Recognition of an HrcA C-terminal domain protein by a nanobody

A surface that mixes hydrophobic and charged side chains poses a double problem: a binder must cover the nonpolar groups without stripping water from charges it cannot pair. The site studied here, on the heat-inducible transcription repressor HrcA C-terminal domain-containing protein of a Candidatus Parcubacteria bacterium, set tryptophan, leucines and phenylalanines among lysines and glutamates.

Target sequence: MLTKRQEEILKKLIEDYVKLATPISSEFFEKRHKIGISPPTIRLEFQKLTQQGFLEKPYISSGRIPTDKGYRYFVDNLLEEKIFEIEKLIEEKVEEELKFLQNLMKSLAQISKSLILSYLKKEKMVLKEGWEEILKEPEFLNKESVFKFLDFLEEFEGEIEKLKLNSGIKIYIGKENPLKAGKDFTLIVSRMKILNKEGIFALFGPTRMDYNRNIGLIKSLRRYFEKTCQRRS

Starting nanobody (VHH): QVQLVESGGGLVQPGGSLRLSCAASGFTFRDYSFNWYRQVPGQGLEWVTSISIDGSASYADSVKGRFTVSRDNPKSTVSLQMNSLKPEDTGVYYCMALSVTGKSSAHWGQGTQVTVSS

In silico complex, binder last:
Amino acid sequence: MLTKRQEEILKKLIEDYVKLATPISSEFFEKRHKIGISPPTIRLEFQKLTQQGFLEKPYISSGRIPTDKGYRYFVDNLLEEKIFEIEKLIEEKVEEELKFLQNLMKSLAQISKSLILSYLKKEKMVLKEGWEEILKEPEFLNKESVFKFLDFLEEFEGEIEKLKLNSGIKIYIGKENPLKAGKDFTLIVSRMKILNKEGIFALFGPTRMDYNRNIGLIKSLRRYFEKTCQRRS
Amino acid sequence: QVQLVESGGGLVQPGGSLRLSCAASGFTFRDYSFNWYRQVPGQGLEWVTSISIDGSASYADSVKGRFTVSRDNPKSTVSLQMNSLKPEDTGVYYCMALSVTGKSSAHWGQGTQVTVSS
């Protein structure tokens, strides 16, 4: 367990890095956050967090970025998930269930800045939205990165029936991914009744992700579908 | 056989216009989103614009207001209208198709050169 000071520093560094996509120096952090801790102490805590494996330097003389372990600690201990009213994302009545789902998924992708995948189990149907959102991200500015991501999606699709998902939400950060091609990405996945049909909902993105927003979005979506299903049964 | 063929590139003066076209064959066009990237000299690829299956488009900040992407499902073509061109728009423009339904797949064209030169 980290000290309260270390937790505050890790949380703020993660929030900065998610927004900026640039390594965070202790000098930048000190000027940005006015947290009542002396500059030498901030530098020492950066070093300790790095030694403990929560931060790393991507190159010599760089600032720090979070590791997969750092993001995992944030998700498990520092999360302040956002709550969404999914009803407000449905601005137009759409008669066809498939078109309705695709429109909703497009809105979710825009909010999460991620690729959204729905799997409808009975239909054996995979739907994806959000390519335009994920391709904007710094991690995807070259063909190799796009191909790695496509390999991940292909592996996920091939293993989707074999995934053992409990009633909750699973979050796989970087190297935690059970899929070999997923080691550079985050997957948030949940079994859901999507429009009263058994399915799987997945969110894919870089490990540099706003976990408060995206975890909150998926939880809010689950509640929306659960509420809708219960009222009709 | 799957093919994406870009055309319409060329040399143009700053402030001019070009219209790029991407002709697709060998796959179900309506199931794919389409994307334009450009390879800028001395740099990596830069995302330019995307158009989803419903015709909704998004643009990089650097081209917003100047470029318009469209798709013609019956003709299996995507077009990129480029207006008010700047020297910074110089590069090789690639059309890329990404599946929205079914199994994940990507298809790339060979690219078309756009040169904006005073």

Every structure and outcome here came from computation, not from an assay. Numbering is sequential along each chain and follows no antibody scheme.

In the starting model, the binder's CDR3 loop formed backbone hydrogen bonds with target Val126, Lys128 and Trp131. Its framework lay against target Leu135, Lys136, Lys143 and Phe147, while Asp54 in CDR2 formed a salt bridge with target Lys106. Each set of replacements was made in the best binder so far, the working design, and judged against it.

Ser52Asp + Ser99Thr was predicted to be neutral for binding, and was not kept. In CDR2, a hydrogen bond to target Lys106 became a salt bridge, but repulsion from nearby target Glu129 and Glu132 may have offset it. In CDR3, Thr99 preserved the backbone hydrogen bond to target Trp131.

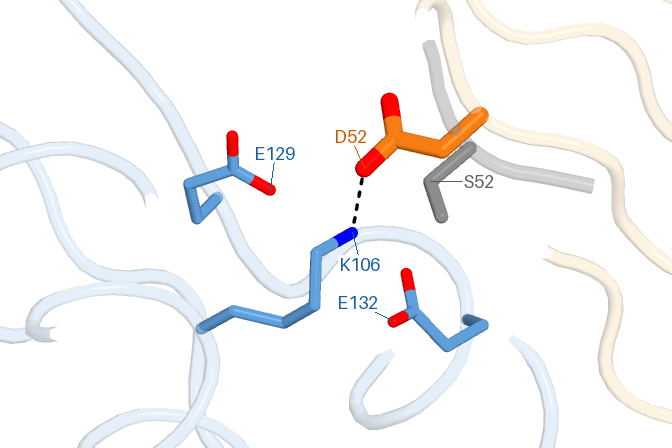
Ser52Asp beside target Lys106, Glu129 and Glu132, with the old side chain gray, the new one orange and target residues blue. In every panel, a dashed line is a polar contact in that particular model; some don't hold up in repeat predictions, and the text doesn't count them.

Under Ser50Lys + Asp54Trp, the modelled interaction was strongly disfavoured. In CDR2, Ser50 had rested on target Glu132 and Asp54 had paired with target Lys106. The variant could not be placed reliably, so loss of that salt bridge was only a plausible cause.

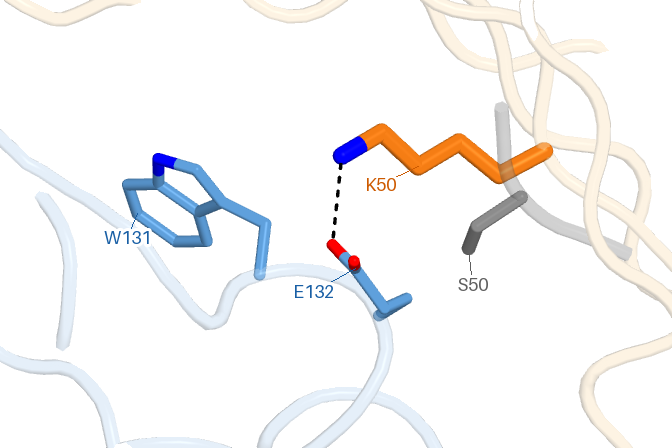
Ser50Lys with target Trp131 and Glu132.

Owing to Asp54Ala + Gly102Glu, the predicted complex weakened greatly, and its geometry was again uncertain. Alanine could not pair with target Lys106, and glutamate added bulk and charge where the CDR3 glycine's backbone had bonded to target Val126 and Lys128. Either change could have been responsible.

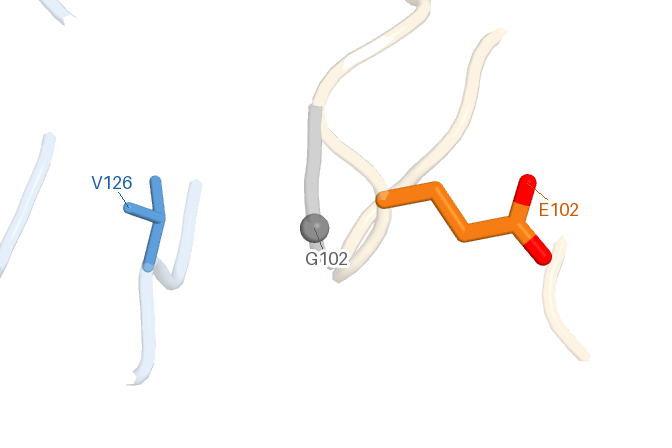
Gly102Glu with target Val126.

After Ser99Thr + Val100Ile, the nanobody was expected to bind much as before, and the starting design stood. Position 100 traded its backbone hydrogen bond with target Lys128 for packing against target Trp131, while position 99 lost its bond to that tryptophan. Gains and losses apparently balanced.

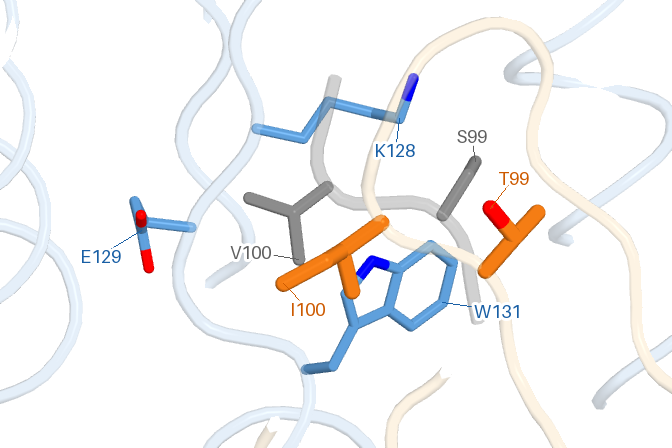
Ser99Thr + Val100Ile with target Lys128, Glu129 and Trp131.

Leu98Val + Lys103Tyr left predicted affinity about level and was set aside. In CDR3, the shorter valine still met target Trp131 but no longer Leu150. The tyrosine may have compensated by lying against target Val126 and Glu157, where lysine had made only glancing contact with the target.

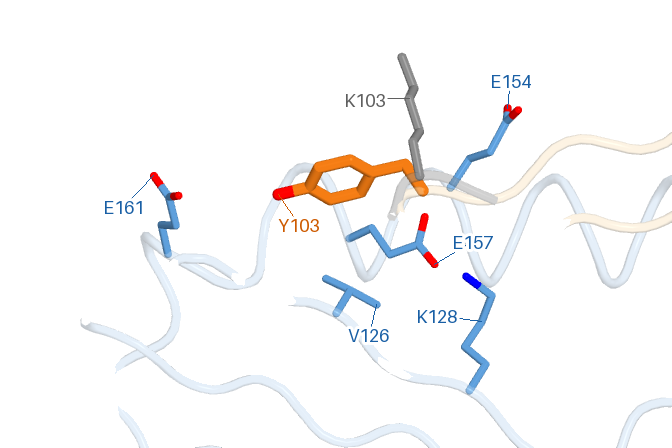
Lys103Tyr with target Val126, Lys128, Glu154 and Glu157.

Ala57Thr + Ser104Pro was predicted to benefit binding and became the working design. Ser104 in CDR3 had touched target Leu153 and hydrogen-bonded to Glu157, whereas proline settled against target Leu150. Position 57 in CDR2 had no lasting contact in either form, which suggested, without proving, that proline's nonpolar ring or backbone rigidity mattered more.

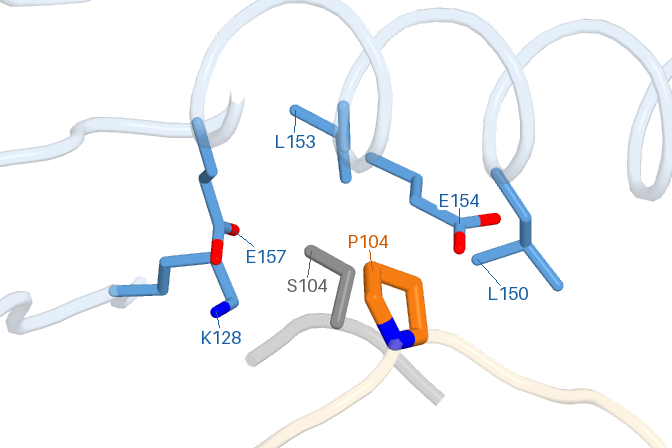
Ser104Pro with target Leu150, Leu153, Glu154 and Glu157.

With Asn35Gln + Pro104Asp, the computed interaction was disfavoured. The longer glutamine in CDR1 reached target Leu135, but Asp104 lost proline's contact with target Leu150. A carboxylate was probably ill suited to a target helix bearing Glu154 and Glu157.

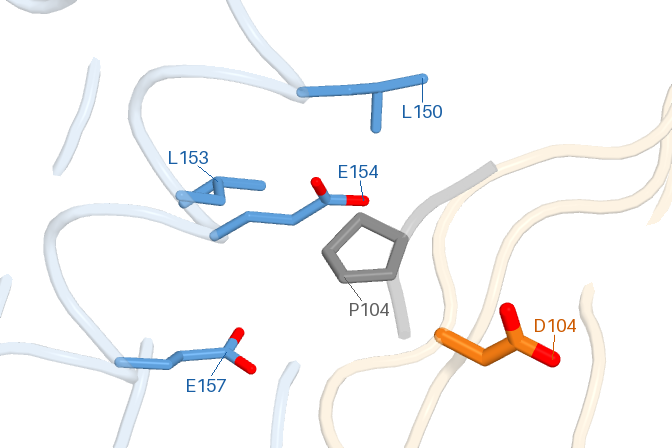
Pro104Asp with target Leu150, Leu153, Glu154 and Glu157.

Ser99Thr + Pro104Gln weakened the modelled complex. Position 99 only grazed target Trp131, before and after. Gln104 left target Leu150 to contact Lys128 and Leu153 and hydrogen-bond to Glu157, which apparently did not make up for losing the ring.

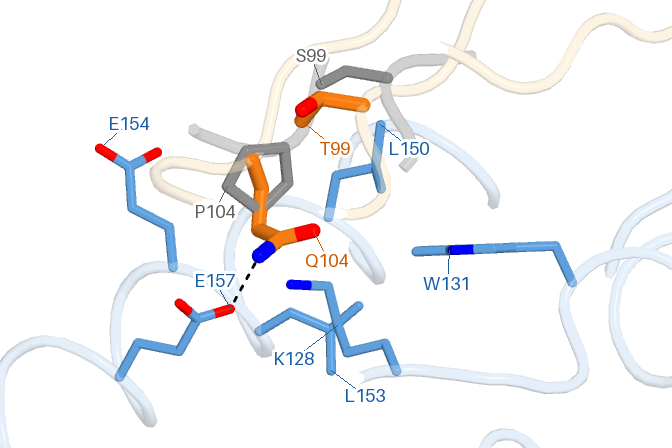
Ser99Thr + Pro104Gln with target Lys128, Trp131, Leu150, Leu153 and Glu157.

After Gly102Pro + Pro104Gly, the nanobody was expected to bind far more loosely. Pro102 lost glycine's faint contacts with target Lys128 and Glu157, Gly104 scarcely reached target Leu150, and binder Lys103 lost a salt bridge to target Glu154. Exchanging the rigid and flexible positions may have reshaped the loop.

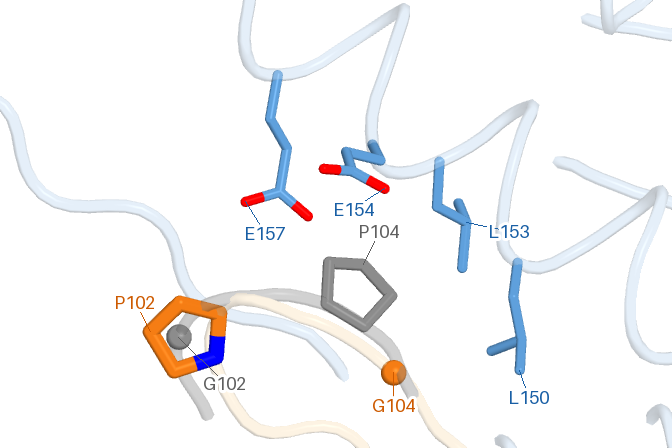
Gly102Pro + Pro104Gly with target Leu150, Leu153, Glu154 and Glu157.

Leu98Ile + Thr101Gln improved predicted affinity, and both replacements were carried forward. Isoleucine retained leucine's contacts with target Trp131 and Leu150 and added Leu135, while framework Tyr37 gained contact with target Leu141. Neither residue at CDR3 position 101 engaged the target consistently, so a better fit of isoleucine to the hydrophobic patch seemed the likelier explanation.

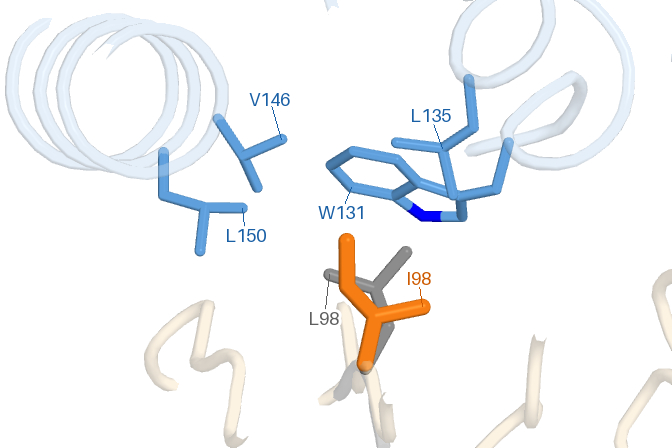
Leu98Ile with target Trp131, Leu135, Val146 and Leu150.

Ile98Leu + Pro104Ser was predicted to be highly detrimental to binding. Leucine gave up target Leu135, and serine exchanged packing against target Leu150 and Glu154 for hydrogen bonds to Lys128 and Glu157. Because binder Thr57 and Gln101 remained, this reversal supported the joint importance of Ile98 and Pro104.

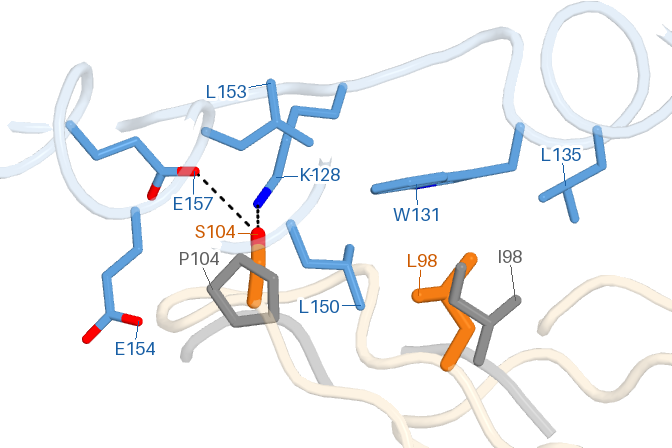
Ile98Leu + Pro104Ser with target Lys128, Trp131, Leu135, Leu150 and Glu157.

Under Ser50Gly + Ile98Val, the modelled interaction was essentially unaffected, and the working design stood. Glycine removed a marginal contact with target Glu132. Valine lost target Leu150 but held Trp131 and Leu135, suggesting that a smaller beta-branched side chain could serve.

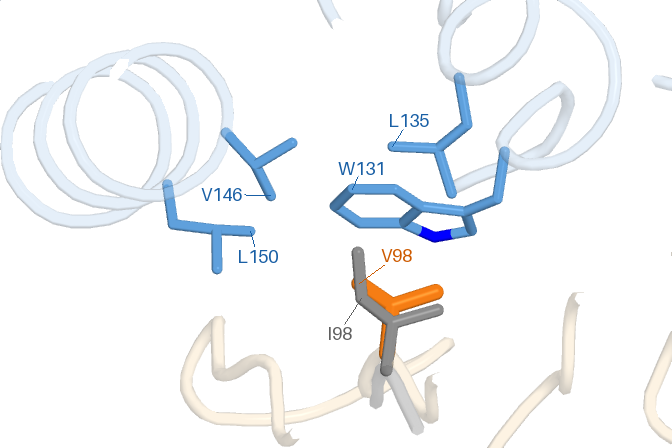
Ile98Val with target Trp131, Leu135, Val146 and Leu150.

Owing to Ser50Val + Ser99Ile, the predicted complex strengthened, and this became the working design. Val50 lay against target Glu132, which serine had only brushed. Position 99, previously disengaged, made a backbone hydrogen bond to target Trp131, and binder Gln101 met target Lys128. Isoleucine may have helped by favouring an extended backbone, though its share could not be separated from valine's.

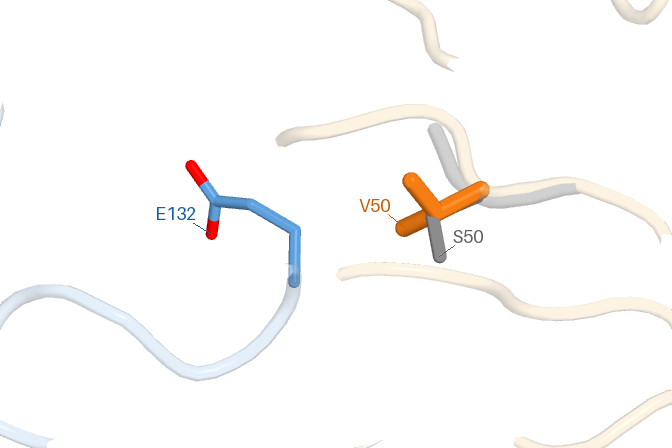
Ser50Val with target Glu132.

After Asn35His + Ile53Lys, the nanobody was expected to bind more loosely. Histidine made fuller contact with target Leu135 than asparagine had, and position 53 in CDR2 had no stable partner either way. However, binder Ile99 and Val100 lost their backbone hydrogen bonds to target Trp131, with Val100 engaging target Lys128 instead, so the cost may have been indirect.

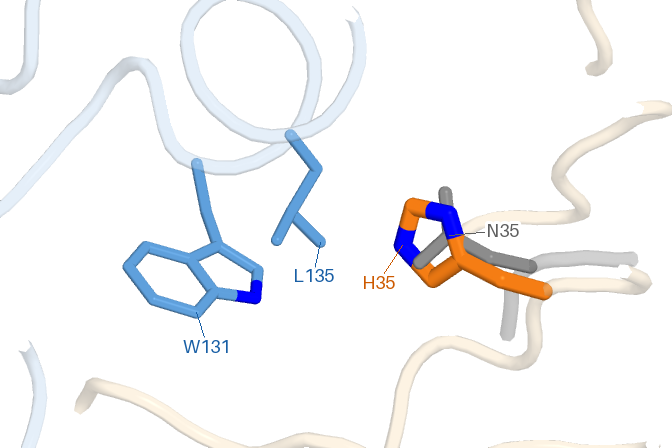
Asn35His with target Trp131 and Leu135.

Val50Ser + Ile53Lys lowered predicted affinity. Serine surrendered most of the contact with target Glu132, and the same backbone bonds to target Trp131 disappeared. Lys53, shared with the preceding design, was a suspect, but it again made no lasting contact that could explain the shift.

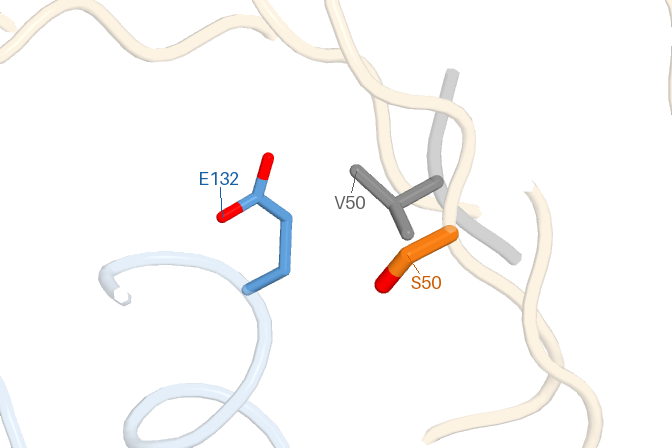
Val50Ser with target Glu132.

The best design overall carried Ser50Val + Ala57Thr + Leu98Ile + Ser99Ile + Thr101Gln + Ser104Pro. It was predicted to bind far better than the starting nanobody, through a confidently modelled interface.

Final sequence: QVQLVESGGGLVQPGGSLRLSCAASGFTFRDYSFNWYRQVPGQGLEWVTVISIDGSTSYADSVKGRFTVSRDNPKSTVSLQMNSLKPEDTGVYYCMAIIVQGKPSAHWGQGTQVTVSS

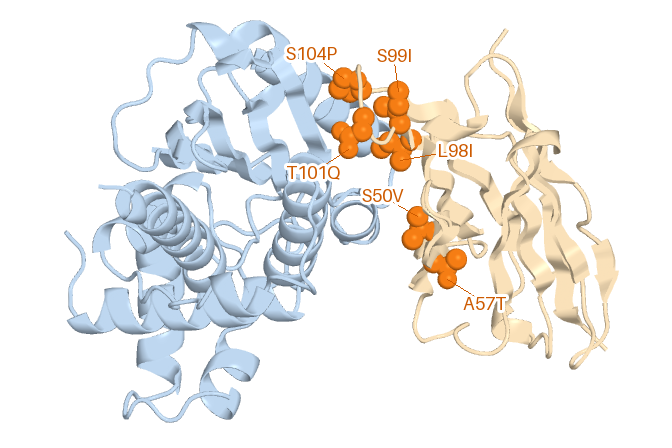
The whole final complex, with the target pale blue, the binder pale orange and side chains that differ from the start as orange spheres.

For this target, the predictions favoured a CDR3 that combined nonpolar packing with backbone hydrogen bonds. That meant isoleucine, or perhaps valine, at binder position 98 against target Trp131 and Leu135, and proline at 104 against target Leu150, Leu153 and Glu154. Between them, the backbone of Ile99, Val100 and Gly102 bonded to target Trp131 and Lys128. Around this core, binder Val50 rested on target Glu132, and binder Asp54 and Lys103 paired with target Lys106 and Glu154, respectively. The binder's Tyr37, Leu45, Trp47, Met96 and Trp108 supplied further packing but were never varied.

The predictions disfavoured every design that replaced Asp54, Gly102 or Pro104, enlarged Asn35 or introduced Lys53, although none of these changes was tested alone. Above all, they argued against trading the proline's fit on the target helix for polar side chains, even ones that added hydrogen bonds.